# Editing an antibody against a PaaI family thioesterase

The target is a PaaI family thioesterase from Comamonadaceae: MRLIGAAQVPAPEGRVWVRLPELREELLNQLPAAHGGVIMALLDSVMSRAAGELPGAPSRTAVTVEMSSRFHRPGRGALLAEGWVVHATRSLCSCAAQLLDAEGRVVATGSGTFKYWLAPTTWQHHEKMPAKK

The starting antibody Fv has these VH and VL chains: VH: DVQLQESGPSLVKPSQTLSLTCSVTGDSITMYYLSWIRKFPGNRLEYMGYVNYRGKAFYNPSLKSRISITRDTSKNQYYLDLNSVTTEDTATYYCANFSLDYWGQGTLVTVSA VL: DIVLTQSPATLSVTPGNSVSLSCRASQSISNYLHWYQQKSHESPRLLIKYASTLQSGIPSRFRGRGRGTRFRLSINSVETEDFGMYFCQQSYSSRFTFGGGTKLEIK

Residues are numbered sequentially along each chain. The site on the target includes strands carrying Trp17, Arg19, Leu80, Glu82, Trp84, Gln98 and Leu100, bordered by loops that include Val9 to Pro12 and Ala102 to Val106. Each mutant is made from, and compared with, the best design so far, called the template. All structures and binding effects here are computed estimates, and none has been tested experimentally.

## VH Y50I

VH Tyr50, in CDR-H2, rests against target Pro12 and Trp17. Can isoleucine take its place?

The modelled interaction gets much weaker, and no reliable binding pose emerges. A short, branched side chain probably cannot cover the surface that the flat ring does. The starting design remains the template.

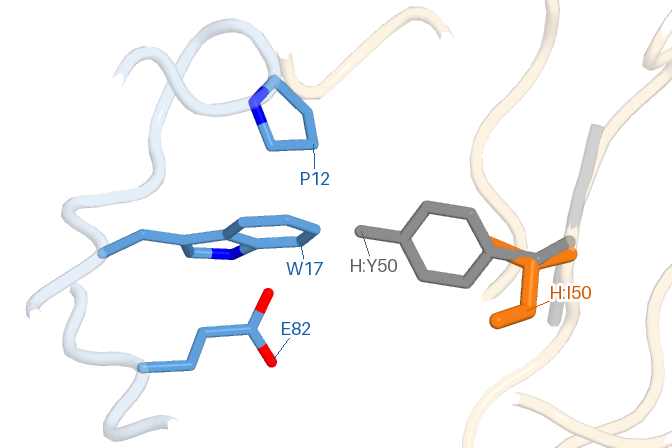
VH Y50I is overlaid on the template's pose near target Pro12, Trp17 and Glu82, with the old side chain gray, the new one orange and target residues blue. In every panel, a dashed line is a polar contact in that particular model; the text counts only contacts that most of the models share.

## VH Y102R and VL S94W

VH Tyr102, in CDR-H3, only grazes target Glu103. VL Ser94, in CDR-L3, makes a backbone hydrogen bond with target Pro10 and lies against Ala11, Pro12 and Trp17. What do arginine and tryptophan do here?

Together they make the modelled interaction much stronger, and both are carried forward. VH Arg102 forms a salt bridge with target Glu103, although VH Asp101 now sits near that same negative charge. VL Trp94 keeps the serine's contacts and adds a hydrogen bond to the target Ala11 backbone, while VH Tyr50 gains one to target Glu82. Charge pairing and a broader nonpolar surface could both help, but their shares cannot be separated.

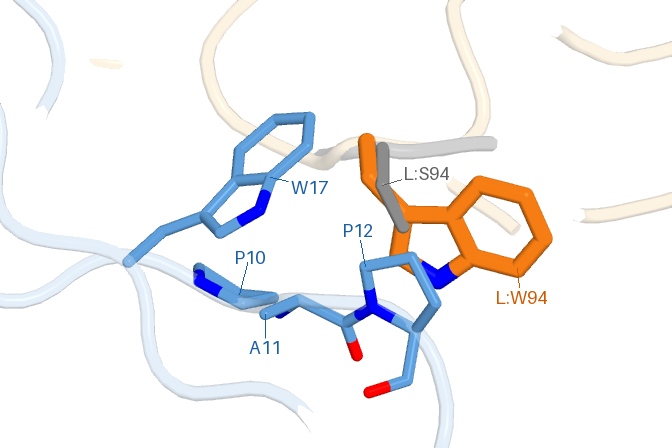
VL S94W is shown with target Pro10, Ala11, Pro12 and Trp17.

## VH N52F

VH Asn52, in CDR-H2, has only marginal contact with target Arg15 and Gln98. How does a phenylalanine fare there?

The modelled interaction gets weaker, so the edit is dropped. The ring does meet target Trp84 and Gln98, but hydrogen bonds disappear between VH Tyr50 and target Glu82, and between the backbones of VH Tyr33 and target Gly104. The added bulk may nudge its neighbors out of position.

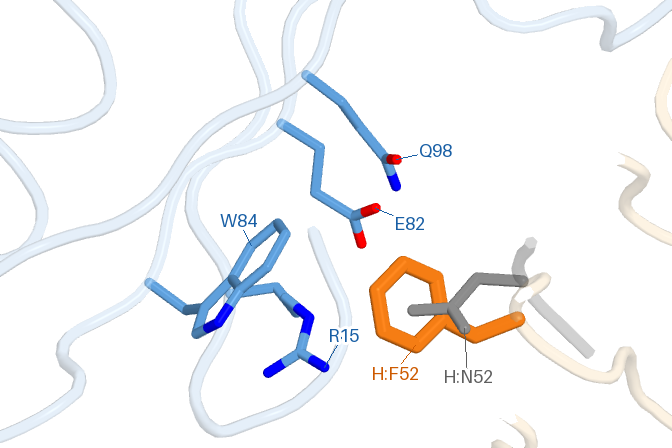
VH N52F is shown with target Arg15, Glu82, Trp84 and Gln98.

## VH Y33D and VH Y50M

VH Tyr33, in CDR-H1, hydrogen-bonds to target Glu82, Gln98 and the Gly104 backbone, and leans on Leu100. VH Tyr50 touches target Pro12 and Trp17 and also bonds to Glu82. What follows when they become aspartate and methionine?

The modelled interaction weakens sharply, with no dependable pose, and the template stands. Both hydroxyls serving target Glu82 are gone, and aspartate may repel that acid. Either edit could be responsible.

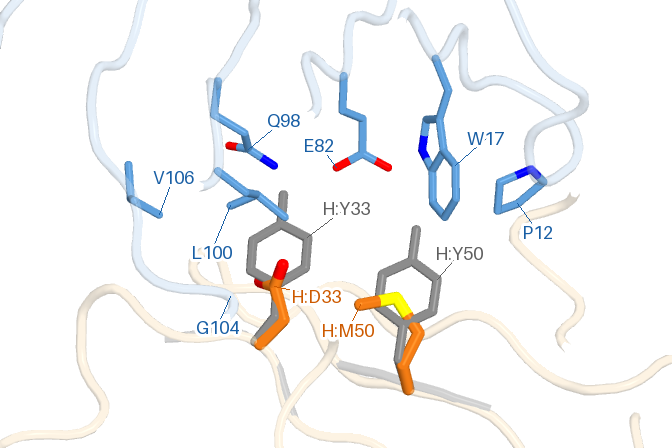
VH Y33D and Y50M are overlaid on the template's pose near target Pro12, Trp17, Glu82, Gln98 and Leu100.

## VH Y53S

VH Tyr53, in CDR-H2, lies against target Gln98 and Val106. What happens when it shrinks to serine?

The modelled interaction gets stronger, and this mutant becomes the template. VH Ser53 hydrogen-bonds to target Gln98. Elsewhere, VH Arg54 settles against target Trp84 and VH Asn97 against Glu103, while VL Ser93 loses touch with Pro10. A small polar residue may let the loop seat more comfortably.

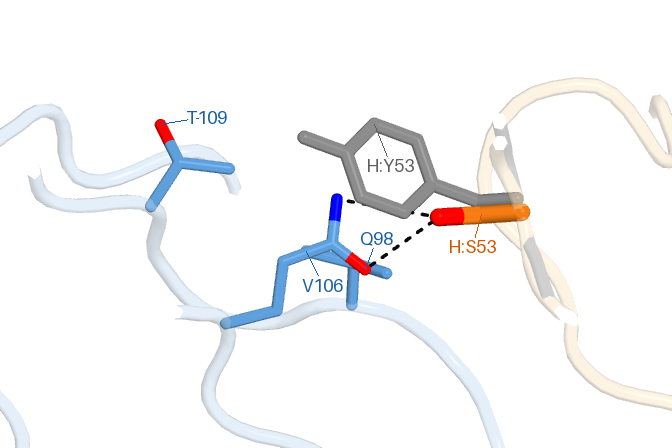
VH Y53S is shown with target Gln98, Val106 and Thr109.

## VL S30L

VL Ser30, in CDR-L1, has no lasting contact with the target. Does leucine change anything?

The modelled interaction is essentially unchanged. Leucine finds no consistent partner either, so the position is probably too far away to matter. Serine stays.

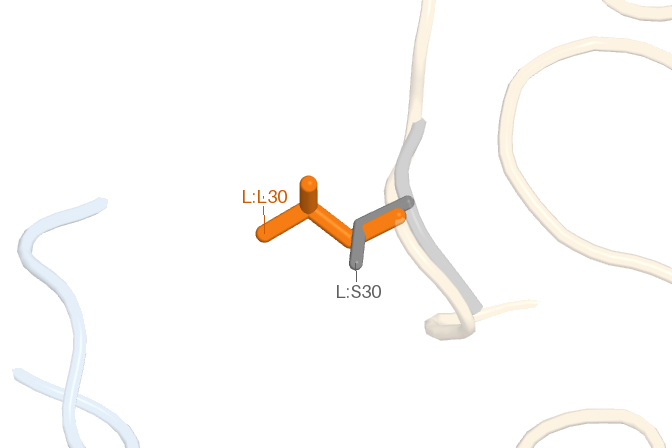
VL S30L is shown with no target residue close enough to draw.

## VH Y50K

VH Tyr50 lies on target Pro12 and Trp17 and bonds to the acidic Glu82. How does a positively charged lysine compare?

The modelled interaction becomes far weaker, and tyrosine is kept. Lysine touches target Trp17 but loses Pro12 and forms no salt bridge with Glu82. VH Arg54 also ends up near the like-charged target Arg15, and VH Asn97 loses its bond to the Glu103 backbone. A flexible chain seems a poor substitute for the ring, even with an opposite charge nearby.

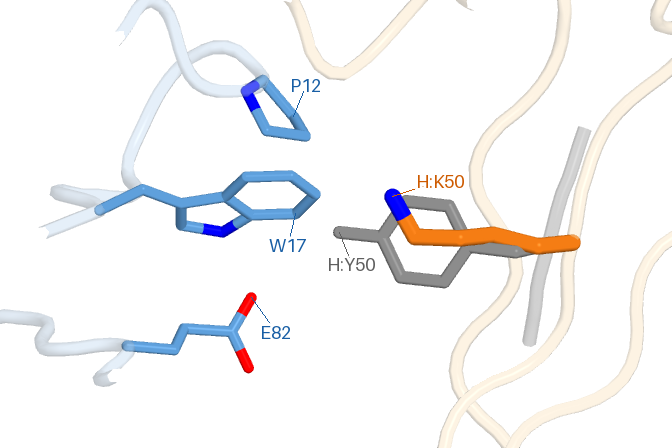
VH Y50K is shown with target Pro12, Trp17 and Glu82.

## VH Y32H

VH Tyr32, in CDR-H1, sits against target Arg105. What does histidine's smaller ring do?

The modelled interaction holds about level, and the template is retained. Histidine still meets target Arg105, which suggests that this contact does not need tyrosine. The salt bridge from VH Asp27 to Arg105 and a hydrogen bond from VH Asn97 to target Glu103 vanish, but so does the unfavorable approach of VH Asp101 to Glu103.

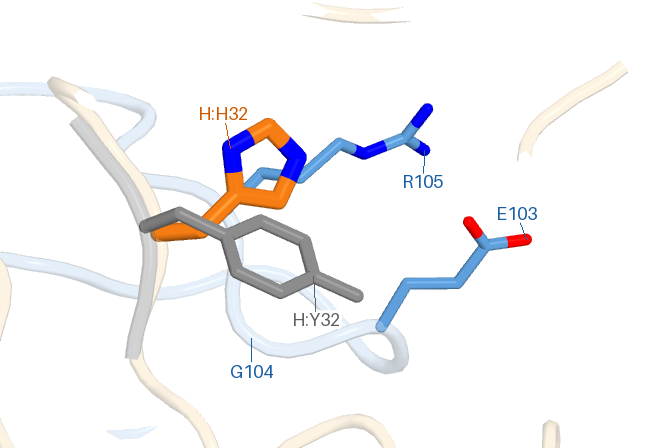
VH Y32H is shown with target Glu103, Gly104 and Arg105.

## VH Y50V

VH Tyr50 spans target Pro12, Trp17 and Glu82. What is the effect of a compact valine?

The modelled interaction weakens, and the mutant is set aside. Valine makes no persistent target contact, though VH Tyr32 now reaches target Glu103 and VH Tyr33 presses on Glu82. Like isoleucine and lysine, it lacks the ring and hydroxyl that seem to suit this spot. The contacts do not clearly explain why it costs less than they do.

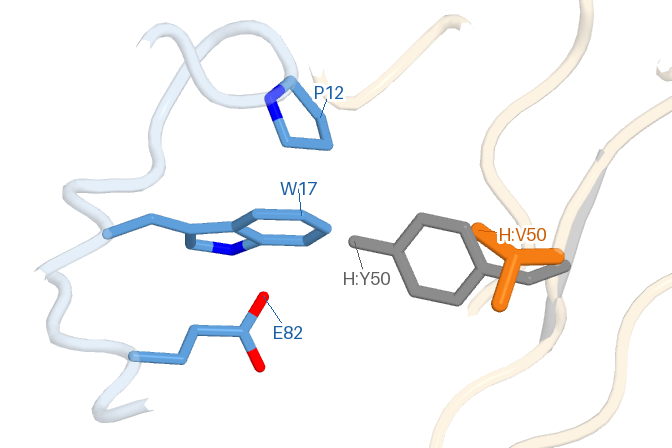
VH Y50V is shown with target Pro12, Trp17 and Glu82.

## VH F98I

VH Phe98, in CDR-H3, nestles against a hydrophobic patch of target Trp17, Leu80 and Leu100. Can isoleucine do the same job?

There is little change in the modelled interaction, and phenylalanine stays. Isoleucine reaches only Trp17, but VL Phe96 now touches that residue too, and VH Tyr33 leans on target Glu82. These neighbors may make up for the smaller side chain.

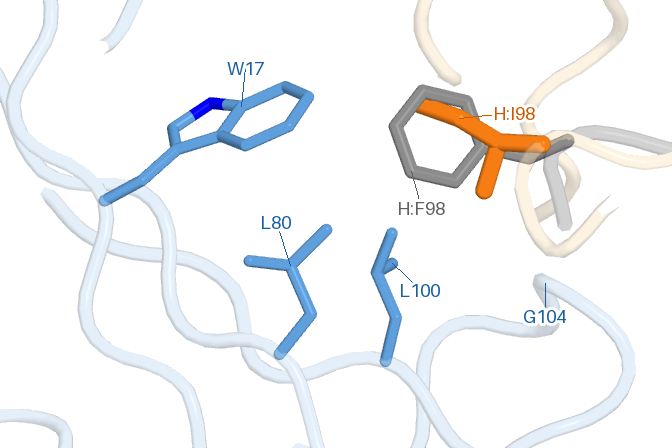
VH F98I is shown with target Trp17, Leu80 and Leu100.

## VH Y33E and VL Y92T

VH Tyr33 bonds to target Glu82, Gln98 and the Gly104 backbone, and touches Leu100 and Val106. VL Tyr92, in CDR-L3, covers target Val9 and Pro10. Where do glutamate and threonine leave the design?

The modelled interaction gets much weaker, no convincing pose is found, and neither edit is kept. Glutamate would put a negative charge near target Glu82, while threonine offers less surface to Val9 and Pro10. Both are plausible causes.

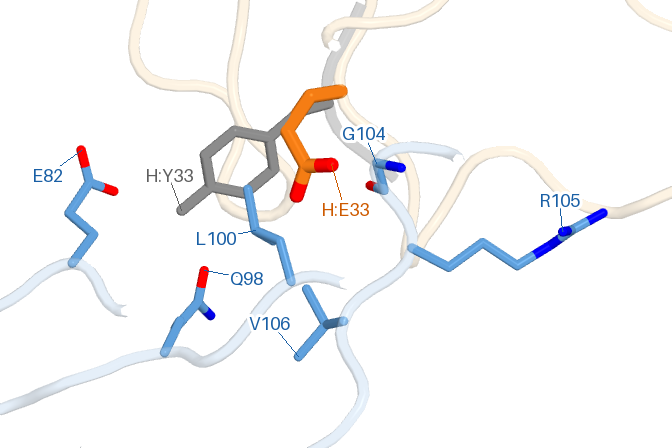
VH Y33E is overlaid on the template's pose near target Glu82, Gln98, Leu100 and Val106.

## VH F98W

VH Phe98 contacts target Trp17, Leu80 and Leu100. How does this patch receive the larger tryptophan?

The modelled interaction gets weaker, so the template is unchanged. Tryptophan touches the same residues, and VH Asn97 loses a hydrogen bond to target Glu103. That bond is also lost with isoleucine, at no evident cost, so the contacts do not explain the result. The larger ring may simply be a tight fit.

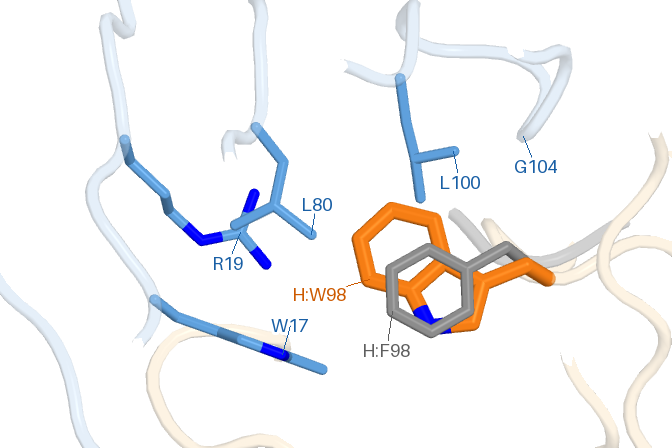
VH F98W is shown with target Trp17, Arg19, Leu80 and Leu100.

## VH S99L

VH Ser99, in CDR-H3, hydrogen-bonds to the backbone of target Ala102. What comes of trading it for leucine?

This edit strengthens the modelled interaction and joins the template. Leucine gives up the bond and only brushes target Arg19, Leu80 and Ala102. However, VL Tyr50 and VL Ser91 gain hydrogen bonds to target Arg19, and VH Tyr33 rests against Glu82. The benefit may be indirect, with leucine helping to position Arg19 toward VL.

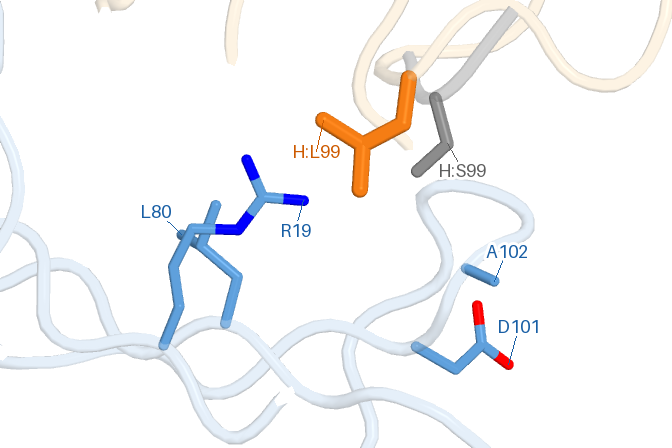
VH S99L is shown with target Arg19, Leu80, Asp101 and Ala102.

## VL Y32F

VL Tyr32, in CDR-L1, lies against target Val9, Arg19 and Pro21. Does its hydroxyl matter?

The modelled interaction is about as strong as before. Phenylalanine keeps the same contacts, so the ring appears to do the work. The template keeps its tyrosine.

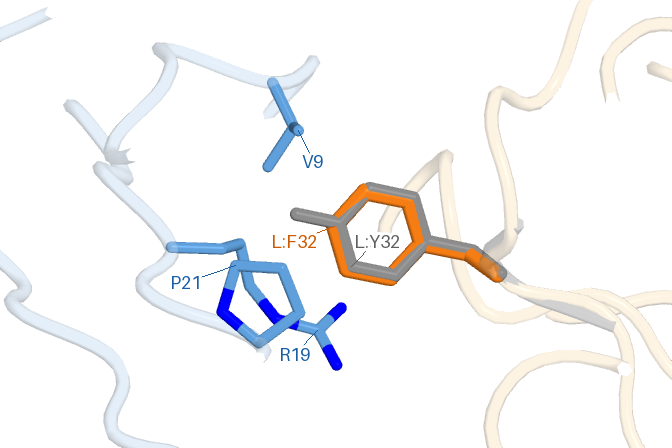
VL Y32F is shown with target Val9, Arg19 and Pro21.

## VH Y32D and VL Y50Q

VH Tyr32 touches target Arg105. VL Tyr50, in CDR-L2, bonds to target Arg19 and rests on Pro21 and Ala78. How do aspartate and glutamine perform in their places?

The modelled interaction is greatly weakened and no trustworthy pose remains, so both edits are discarded. Aspartate might pair with target Arg105, but it would also be near the acidic Glu103. Glutamine can hydrogen-bond but has no ring to lay on Pro21. The cause cannot be pinned on either alone.

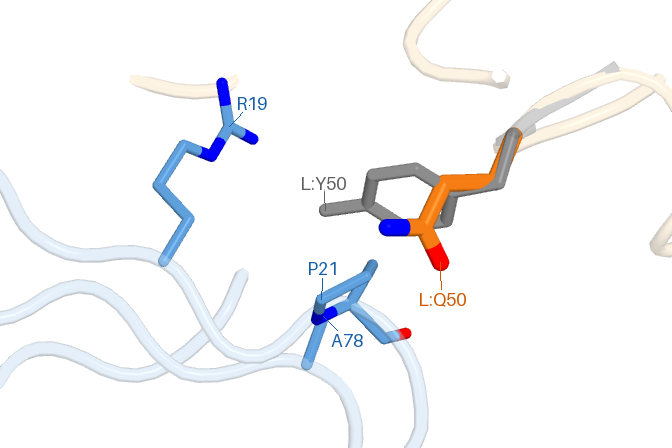
VL Y50Q is overlaid on the template's pose near target Arg19, Pro21 and Ala78.

## VH Y33H and VL Y50W

VH Tyr33 engages target Glu82, Gln98, Leu100 and Gly104, while VL Tyr50 engages target Arg19, Pro21 and Ala78. Can other aromatic rings stand in for them?

The modelled interaction gets far weaker, and the tyrosines stay. Histidine retains only target Leu100, and tryptophan only Ala78. The hydrogen bonds of both tyrosines are gone, as is one from VL Ser91 to target Arg19. Tyrosine's reach and hydroxyl probably matter at one or both positions.

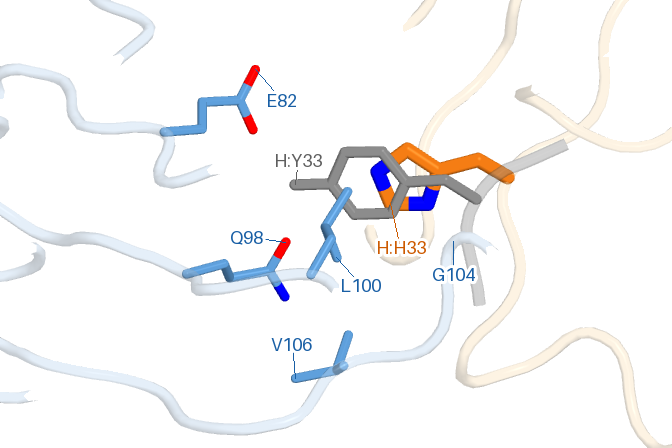
VH Y33H is shown with target Glu82, Gln98, Leu100 and Gly104.

## VH Y32L and VL Y92F

VH Tyr32 contacts target Arg105, and VL Tyr92 contacts target Val9 and Pro10. What happens with leucine and phenylalanine?

The modelled interaction barely shifts, and neither edit is adopted. Both new residues keep the old contacts, though the salt bridge between VH Asp27 and target Arg105 is lost. These positions seem to supply mainly surface, with little need for a hydroxyl.

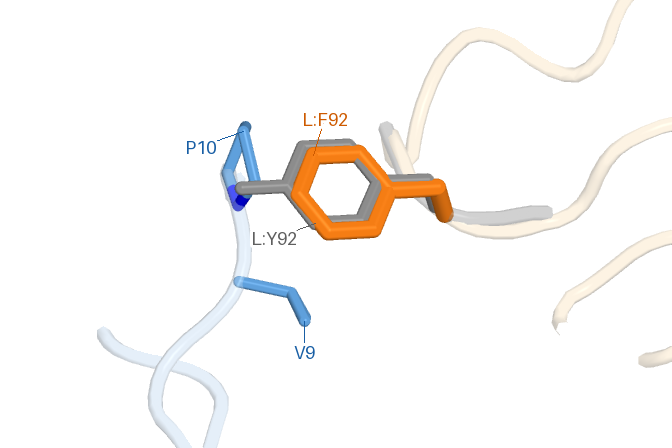
VL Y92F is shown with target Val9 and Pro10.

## The final design and its target

The best design carries VH Y53S, S99L and Y102R together with VL S94W. Its modelled interaction is much stronger than that of the start, and its interface is predicted with confidence.

Its sequences are: VH: DVQLQESGPSLVKPSQTLSLTCSVTGDSITMYYLSWIRKFPGNRLEYMGYVNSRGKAFYNPSLKSRISITRDTSKNQYYLDLNSVTTEDTATYYCANFLLDRWGQGTLVTVSA VL: DIVLTQSPATLSVTPGNSVSLSCRASQSISNYLHWYQQKSHESPRLLIKYASTLQSGIPSRFRGRGRGTRFRLSINSVETEDFGMYFCQQSYSWRFTFGGGTKLEIK

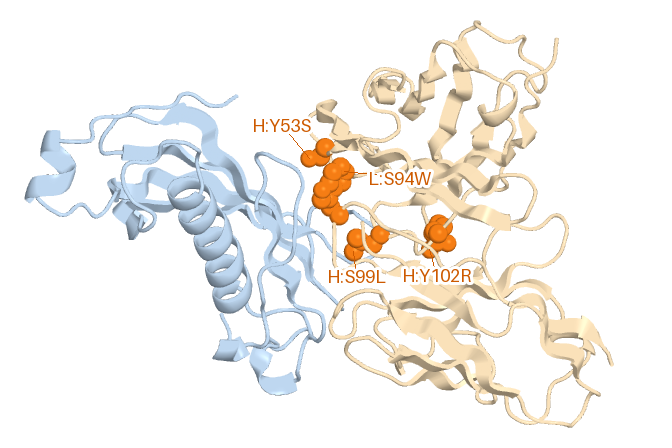
The whole final complex is shown with the target pale blue, the binder pale orange and the side chains that differ from the start as orange spheres.

The predictions favor tyrosine at VH 50, where a ring covers target Pro12 and Trp17 and a hydroxyl reaches Glu82. They also favor keeping VH Tyr33, facing target Glu82 and Gln98, and VL Tyr50, facing Arg19, although these were only changed alongside other residues. The target's Trp17, Leu80 and Leu100 patch suits a medium-sized hydrophobic residue at VH 98, either phenylalanine or isoleucine.

Around that core, the models prefer a small serine at VH 53 beside target Gln98, and leucine at VH 99. As a pair, they favor arginine at VH 102 opposite target Glu103 and tryptophan at VL 94 along the target's Pro10 to Pro12 loop. VL 32 and VL 92 accept phenylalanine, and VH 32 accepts histidine or leucine.

The changes to avoid, by these predictions, are removing the ring at VH 50 and adding bulk at VH 52 or VH 98. Acidic residues at VH 32 or VH 33 are also suspect, on the evidence of paired edits alone.